Client: The target is alpha-ketoglutarate decarboxylase from Streptomyces, possibly a single domain of it: MKGYNVKGGRVVFDIGDSAAELVSATPAAGWQMQVWTQPTWIRVTFTQDGHEVSVFCTWNGHPPMVQFDER

The starting nanobody, numbered sequentially like the target, is: EVQLVESGGGLVQPGGSLRLSCAASGFTFGLYLMSWVRQAPGKGLEWVATIFRRGILTYYVDSVKGRFTISRDNAKKSLYLQMNSLRAEDTAVYYCARPEGNYISPNGSMKYSHRGQGTLVTVSS

Folding the sequences together gives this model.
């Protein structure tokens, strides 16, 4: 399992060789959270006052990769 | 055709317990997030709990935390809600529901693509 702390929350993935699952997603106080779970990707987005911090785990055509985006 | 059929509702005293069940058919149950929602008399629809595909990750509305437990059995295509320490304000029709797009926002707005007919839970002395 791999955990990631970002501004706005914490996410834990169970990362395998060819797929991943979401194990935990917890927003920080004052942040809203949105979660999408799809066959080959997961997105968790934390939002406060127009700021978005996203954690992506994707494995469409490759081993699972984690990427971050802050806006 | 997606079908969700709830059962297990009834009349119970405050402090009592009930276990709700939902039988699902017409879709690959194990690929979908599942929720319980409820509607008290004269009120709008309130989200209660959501369970993720593997049955490990769960989220609850604050008013039921520590009292209700959502669970699922993917082999039996079934969703459950164990309700303990019931209160009068838990009186509602409870619905088994499938979140639209496998999307949830526990502290925001959610939409459901499907829900069942509901099962009535009445908590009264």
């Amino acid at each position: 399992m791999k955990g990631y702390n970002v501004k706005g929350g914490r996410v834990v993935f169970d990362i395998g060789d060819s797929a991943a699952e979401l194990v935990s997603a917890t927003p920080a106080a004052g942040w809203q959270m949105q979660v999408w779970t799809q066959p080959t990707w997961i997105r968790v987005t934390f939002t406060q006052d127009g700021h978005e911090v996203s954690v992506f785990c994707t494995w469409n055509g490759h081993p699972p990769m984690v990427q971050f985006d802050e806006r | 055709e997606v079908q969700l059929v709830e059962s297990g509702g009834g009349l119970v005293q405050p402090g009592g317990s009930l276990r709700l069940s939902c039988a699902a058919s017409g879709f690959t149950f194990g690929l979908y997030l599942m929720s319980w929602v409820r509607q008290a008399p004269g009120k709008g629809l309130e989200w209660v709990a959501t369970i993720f595909r593997r049955g490990i990750l769960t989220y609850y509305v604050d008013s039921v935390k520590g009292r209700f437990t959502i669970s699922r059995d993917n082999a039996k295509k079934s969703l459950y809600l164990q309700m303990n320490s019931l209160r009068a304000e838990d009186t509602a029709v409870y619905y088994c529901a499938r979140p639209e797009g496998n999307y949830i926002s526990p502290n925001g707005s959610m939409k459901y693509s499907h829900r069942g007919q509901g099962t009535l839970v009445t908590v009264s002395s």

Consultant: All structures and outcomes here are computed, not measured.

Client: The first design changes the binder's tyrosine 59 to leucine, in CDR2. The tyrosine hydrogen-bonds to the backbone of target Ala25 and rests against target Met33. What happens?

Consultant: It ranks far lower than the starting nanobody, which is our reference, the best design so far. No reliable binding position emerges. Leucine has no hydroxyl for the hydrogen bond and probably cannot match the ring's reach.

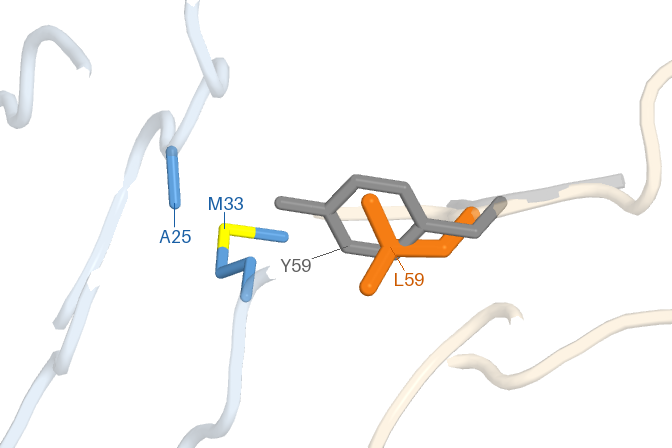
Binder tyrosine 59 to leucine, with the old side chain gray, the new one orange, and target Ala25 and Met33 blue. In every panel, a dashed line is a polar contact in that particular model; the description keeps to bonds found in a majority of the models.

Client: What about leucine 57 to phenylalanine in CDR2, with tyrosine 103 to tryptophan and asparagine 107 to serine in CDR3? Leu57 lies across target Leu22, Val23 and Ser24. Tyr103 contacts target Gln34 and Trp36, while Asn107 touches target Gln32 and hydrogen-bonds to the target backbone at Trp31 and Met33.

Consultant: This is a much poorer predicted binder, with an uncertain placement. Larger rings may crowd the interface, or serine may fall short, but the effects cannot be separated.

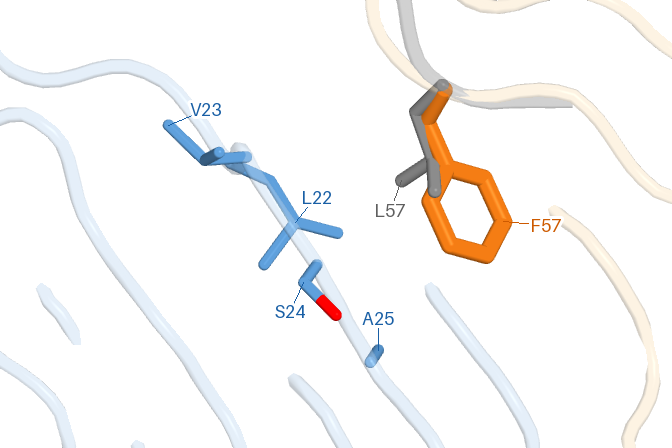
Leucine 57 to phenylalanine, overlaid on the reference pose beside target Leu22, Val23, Ser24 and Ala25.

Client: And serine 105 to tyrosine? This CDR3 serine hydrogen-bonds to the backbone of target Met33 and sits against target Gln34.

Consultant: The replacement is predicted to be very harmful. The complex cannot be modelled with confidence, plausibly because a bulky ring does not fit so close to the target's strand.

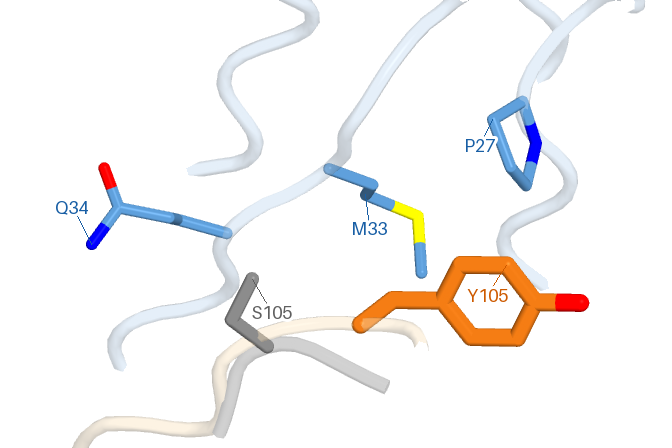
Serine 105 to tyrosine, with target Pro27, Met33 and Gln34.

Client: Suppose CDR3 changes glycine 101 to arginine and isoleucine 104 to glutamine. The glycine's backbone hydrogen-bonds to target Gln38. The isoleucine leans on target Val35 and pairs with its backbone.

Consultant: That design ranks far lower and has no dependable pose. Arginine may strain the loop, or glutamine may be too polar for the valine's surface.

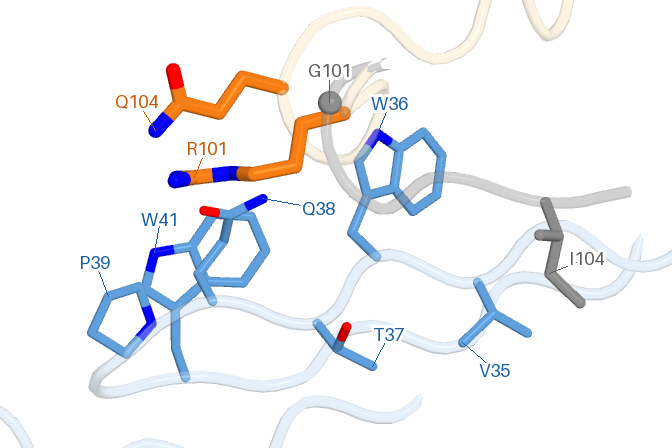
Glycine 101 to arginine and isoleucine 104 to glutamine, overlaid on the reference pose near target Val35, Trp36, Thr37 and Gln38.

Client: Another design changes isoleucine 104 to phenylalanine at that same valine, plus tyrosine 32 to histidine in CDR1 and tyrosine 112 to phenylalanine in CDR3. Neither tyrosine consistently touches the target.

Consultant: It ranks higher and becomes the reference, with all three replacements. Phe104 keeps both the backbone pairing and the packing with target Val35, although binder Tyr103 loses its hydrogen bond to target Gln34. A broader hydrophobic side chain may cover the strand better, but the other replacements could contribute.

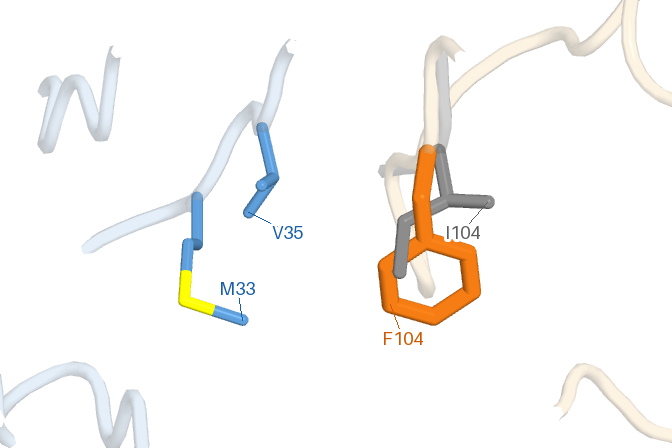
Isoleucine 104 to phenylalanine, with target Met33 and Val35.

Client: How do tyrosine 103 to arginine and glycine 108 to proline fare? The tyrosine lies against target Gln34 and Trp36, and the glycine, also in CDR3, has no stable contact.

Consultant: Together they give a poorer predicted binder. Arg103 hydrogen-bonds to target Gln34 and still meets Trp36, while binder Leu33 loses its contact with target Thr37. Proline may restrict the loop unfavorably, though this pair alone cannot show that.

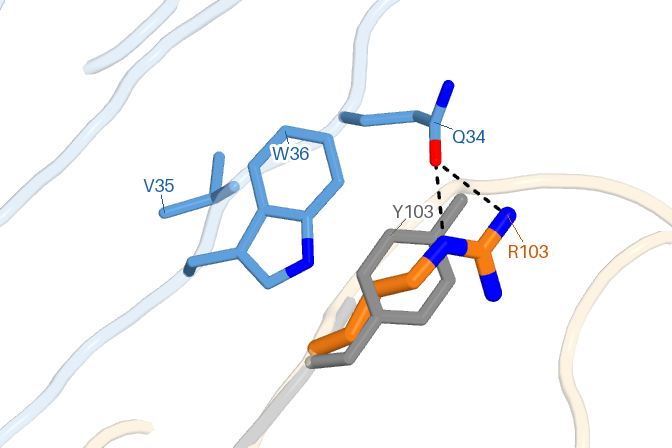
Tyrosine 103 to arginine, with target Gln34, Val35 and Trp36.

Client: What of asparagine 107 to valine? In the current reference, the asparagine touches target Gln32.

Consultant: It ranks much lower. Val107 makes no lasting contact, even though binder Tyr103 regains its bond to target Gln34 and binder Phe104 reaches target Met33. The contacts hardly explain so large a drop; perhaps branched valine distorts the loop.

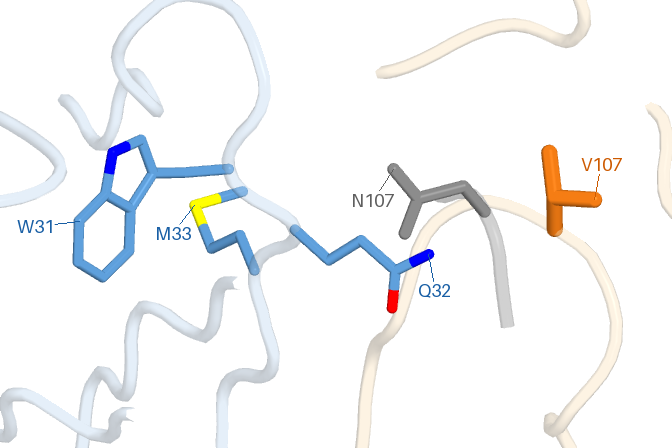
Asparagine 107 to valine, with target Trp31, Gln32 and Met33.

Client: Take leucine 57 to phenylalanine, glycine 101 to serine and phenylalanine 104 to lysine. On the target, the old residues meet Leu22 through Ser24, Gln38 and Val35, respectively.

Consultant: The combination is predicted to be very harmful, and its placement is unresolved. A charge against hydrophobic target Val35 is one plausible cause, though any of the three could be responsible.

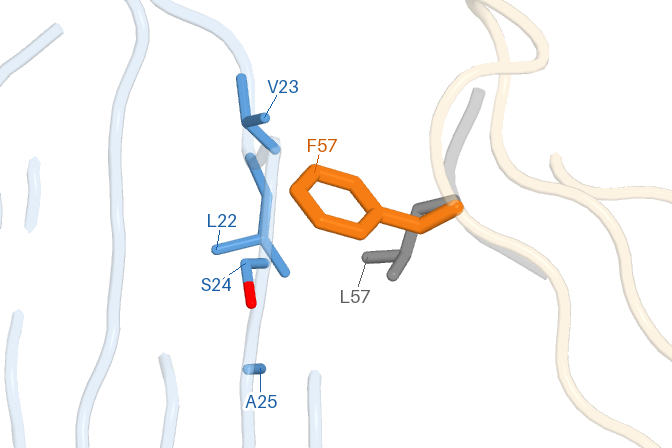
Leucine 57 to phenylalanine, superimposed on the reference pose with target Leu22, Val23, Ser24 and Ala25.

Client: And phenylalanine 104 to histidine alone, exchanging the ring that covers target Val35?

Consultant: That is a far poorer predicted binder, without a trustworthy pose. Histidine is smaller and more polar, which suggests that this site needs hydrophobic bulk more than it needs a ring.

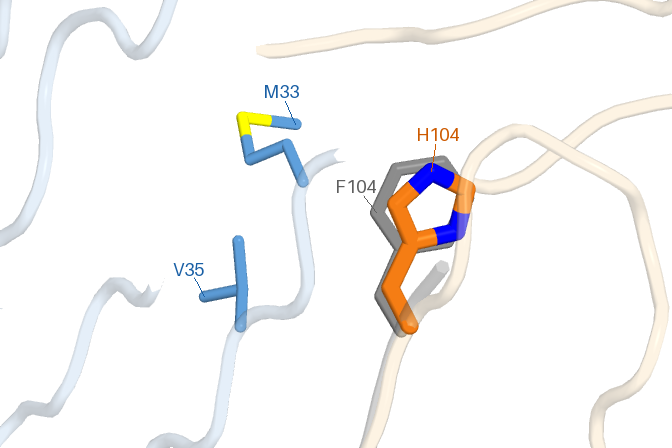
Phenylalanine 104 to histidine, with target Met33 and Val35.

Client: Next is leucine 31 to aspartate in CDR1, with proline 106 to alanine in CDR3. The leucine has no regular target partner, and the proline rests on target Met33.

Consultant: This ranks higher, so both replacements enter the reference. Ala106 still touches target Met33 and now hydrogen-bonds with it backbone to backbone. Binder Phe104 also reaches that methionine, and binder Asn102 gains a bond to target Thr37. Meanwhile, binder Ser105 loses its hold on target Met33 and Gln34, and binder Asn107 leaves target Gln32. Alanine has the backbone NH that proline lacks, which probably extends the strand pairing, although the aspartate may also matter.

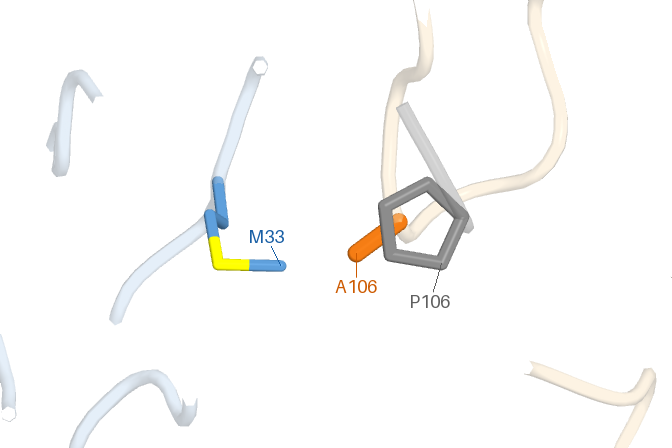
Proline 106 to alanine, with target Met33.

Client: Consider arginine 54 to tyrosine, glycine 101 to asparagine and serine 105 to phenylalanine. The CDR2 arginine forms a salt bridge with target Asp14 and touches target Glu21. The glycine bonds to target Gln38, and the serine now only grazes target Met33 and Gln34.

Consultant: The design ranks far lower, with no clear binding arrangement. Both the lost charge and crowding in CDR3 are possible reasons.

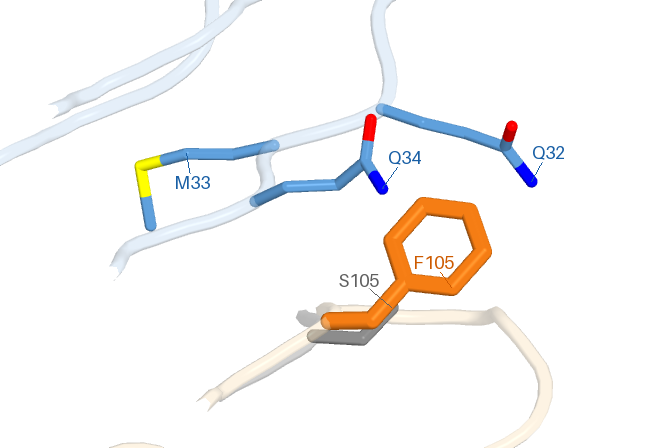
Serine 105 to phenylalanine, with target Gln32, Met33 and Gln34.

Client: What does arginine 54 to tyrosine do by itself, beside target Asp14 and Glu21?

Consultant: It is predicted to be harmful, though less so than the triple replacement. Tyr54 still touches target Glu21, but the salt bridge disappears, and binder Leu57 loses contact with target Ser24. This acidic patch appears to prefer a positive partner.

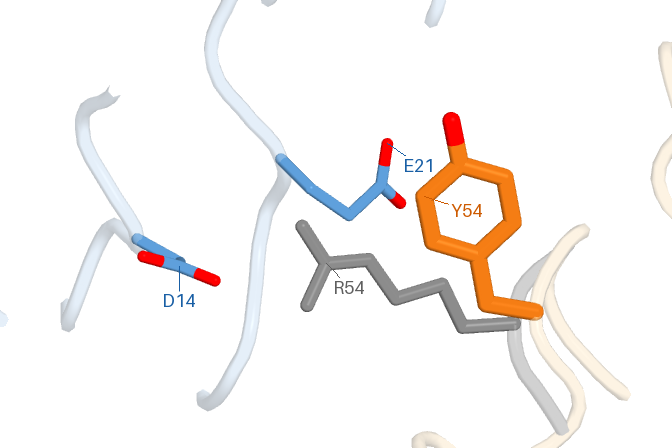
Arginine 54 to tyrosine, with target Asp14 and Glu21.

Client: How about arginine 54 to asparagine, tyrosine 59 to lysine and asparagine 102 to methionine? On the target, the arginine meets that acidic patch, the tyrosine meets Ala25 and Met33, and the CDR3 asparagine hydrogen-bonds with Thr37.

Consultant: The result is a much poorer predicted binder that cannot be placed reliably. It probably disturbs several polar attachments at once.

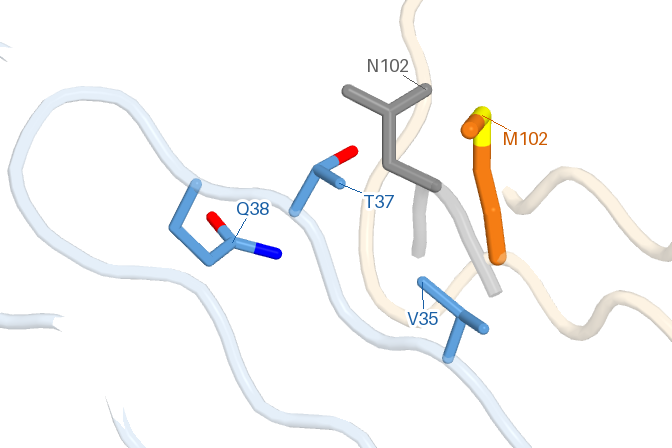
Asparagine 102 to methionine, with target Val35, Thr37 and Gln38.

Client: What follows from leucine 57 to methionine with phenylalanine 104 to leucine? The old residues cover target Leu22 through Ser24, and target Met33 and Val35, respectively.

Consultant: The pair ranks far lower and yields no convincing pose. Both positions stay hydrophobic, so shape seems to matter at one or both.

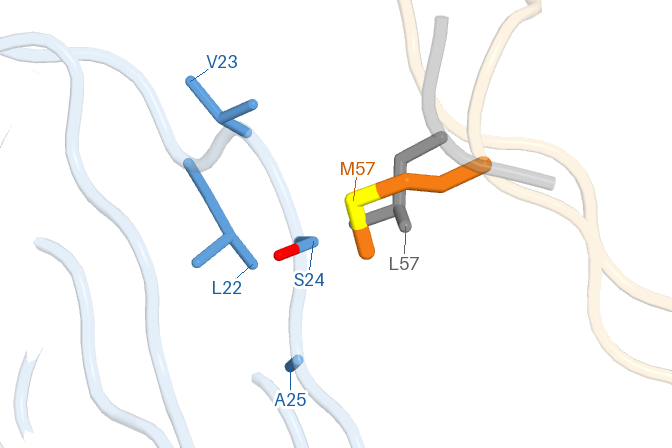
Leucine 57 to methionine, with target Leu22, Val23, Ser24 and Ala25.

Client: Now take phenylalanine 52 to glutamate and arginine 53 to aspartate in CDR2, plus phenylalanine 104 to methionine. Phe52 sits against target Leu22, Val35 and Thr37, Arg53 forms a salt bridge with target Glu21, and Phe104 covers target Met33 and Val35.

Consultant: Together these are predicted to be very harmful, leaving the binding position in doubt. Glutamate would bring charge to a largely hydrophobic patch, and aspartate could repel target Glu21, but neither effect is isolated.

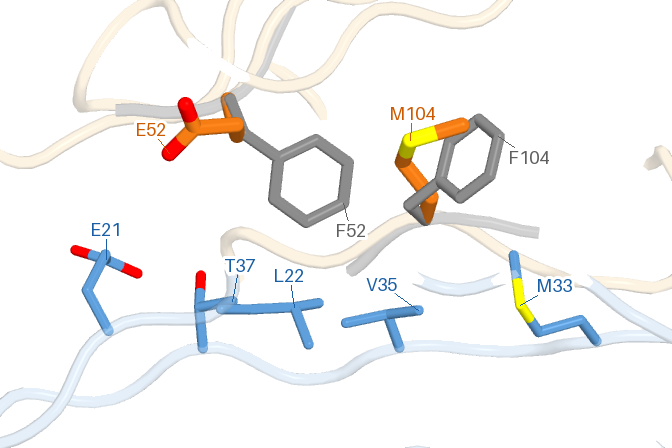
Phenylalanine 104 to methionine and phenylalanine 52 to glutamate, overlaid on the reference pose with target Glu21, Leu22, Met33, Val35 and Thr37.

Client: And tyrosine 59 to phenylalanine? The tyrosine still bonds to the backbone of target Ala25 and touches target Met33.

Consultant: It ranks lower. Phe59 keeps the methionine contact but loses the hydrogen bond. The drop is smaller than with leucine in the starting nanobody, suggesting that ring and hydroxyl both contribute.

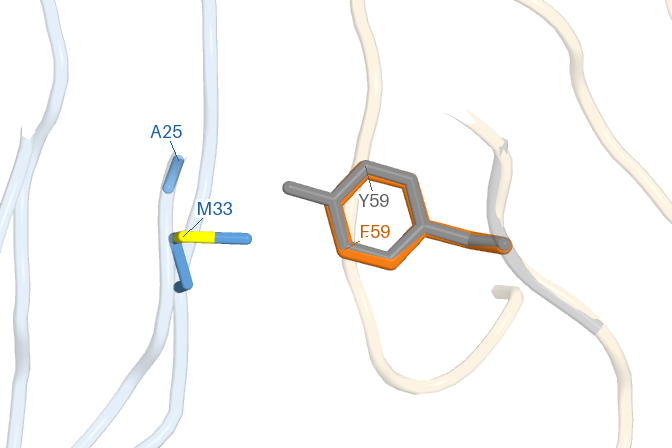
Tyrosine 59 to phenylalanine, with target Ala25 and Met33.

Client: What about glycine 101 to proline, serine 105 to proline and alanine 106 to serine? The glycine bonds to target Gln38, the serine brushes target Met33 and Gln34, and the alanine pairs with that methionine.

Consultant: This is a far poorer predicted binder, with no credible pose. Prolines restrict the backbone and remove its NH groups, so they may disrupt the loop's alignment with the target strand.

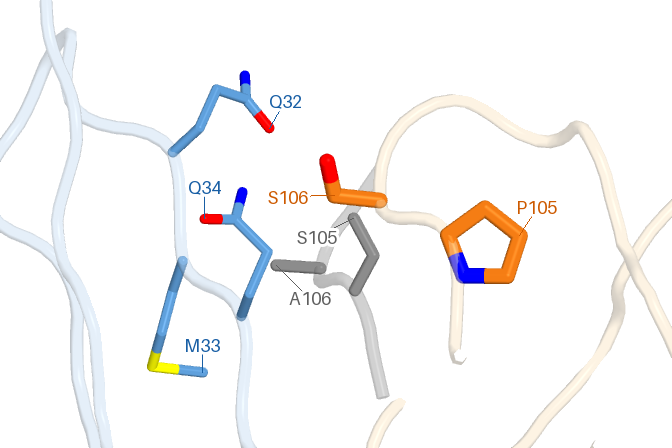
Alanine 106 to serine and serine 105 to proline, overlaid on the reference pose with target Gln32, Met33 and Gln34.

Client: How does serine 109 to asparagine fare? This CDR3 serine makes no sustained target contact.

Consultant: It is predicted to be helpful and joins the reference. Asn109 has no consistent target partner either, so the contacts do not explain the gain.

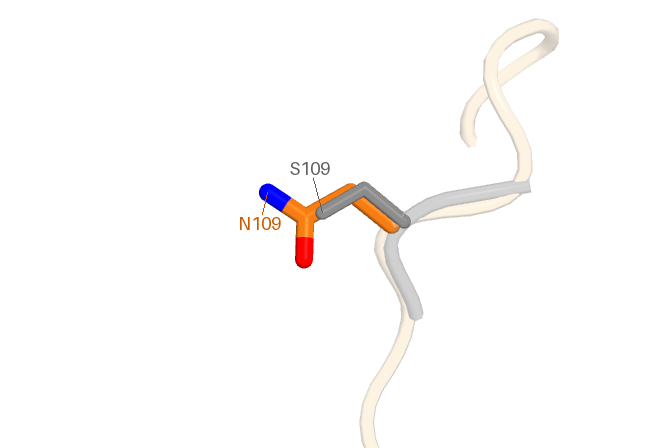
Serine 109 to asparagine, with no target residue near enough to be drawn.

Client: And tyrosine 103 to arginine on its own, where the ring lies against target Gln34 and Trp36?

Consultant: It is predicted to be harmless, ranking about the same, so the reference keeps tyrosine. Arg103 hydrogen-bonds to target Gln34 and rests on Trp36. That may offset losses at target Thr37, namely the contact from binder Leu33 and a bond from binder Asn102. It also points to Pro108 as the cause of the earlier pair's drop, although the reference differs.

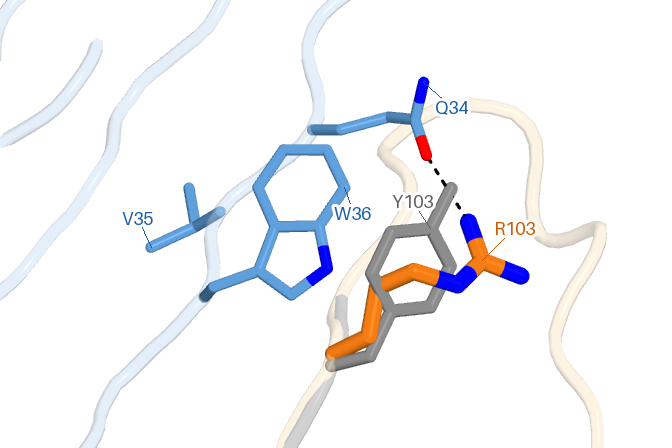
Tyrosine 103 to arginine, beside target Gln34, Val35 and Trp36.

Client: Which design is best overall?

Consultant: The current reference, which ranks far higher than the start. It carries leucine 31 to aspartate, tyrosine 32 to histidine, isoleucine 104 to phenylalanine, proline 106 to alanine, serine 109 to asparagine and tyrosine 112 to phenylalanine. Its interface is predicted with confidence, and its sequence is: EVQLVESGGGLVQPGGSLRLSCAASGFTFGDHLMSWVRQAPGKGLEWVATIFRRGILTYYVDSVKGRFTISRDNAKKSLYLQMNSLRAEDTAVYYCARPEGNYFSANGNMKFSHRGQGTLVTVSS

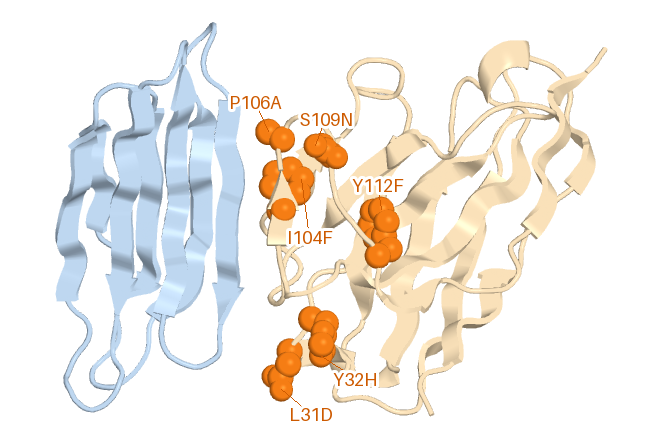
The final complex, with the target pale blue, the binder pale orange and side chains that differ from the start as orange spheres.

Client: So what does this target want from a binder?

Consultant: The predictions favor a CDR3 that runs along the target's strand, with binder Asn102, Phe104 and Ala106 pairing backbone to backbone with target Thr37, Val35 and Met33. That suggests hydrophobic bulk at binder position 104 and a small residue with a free backbone NH at 106. Position 103 accepts tyrosine or arginine against target Trp36.

In CDR2, they favor hydrophobic Phe52 and Leu57 around target Leu22, positive Arg53 and Arg54 facing target Glu21 and Asp14, and Tyr59 with both ring and hydroxyl.

They disfavor polar residues at binder position 104, a large ring at 105, valine at 107 and loss of the charge at 54. Keeping binder Phe52, Arg53, Leu57, Gly101 and Asn102 also looks prudent, though that rests only on their modelled contacts and on designs with several replacements at once.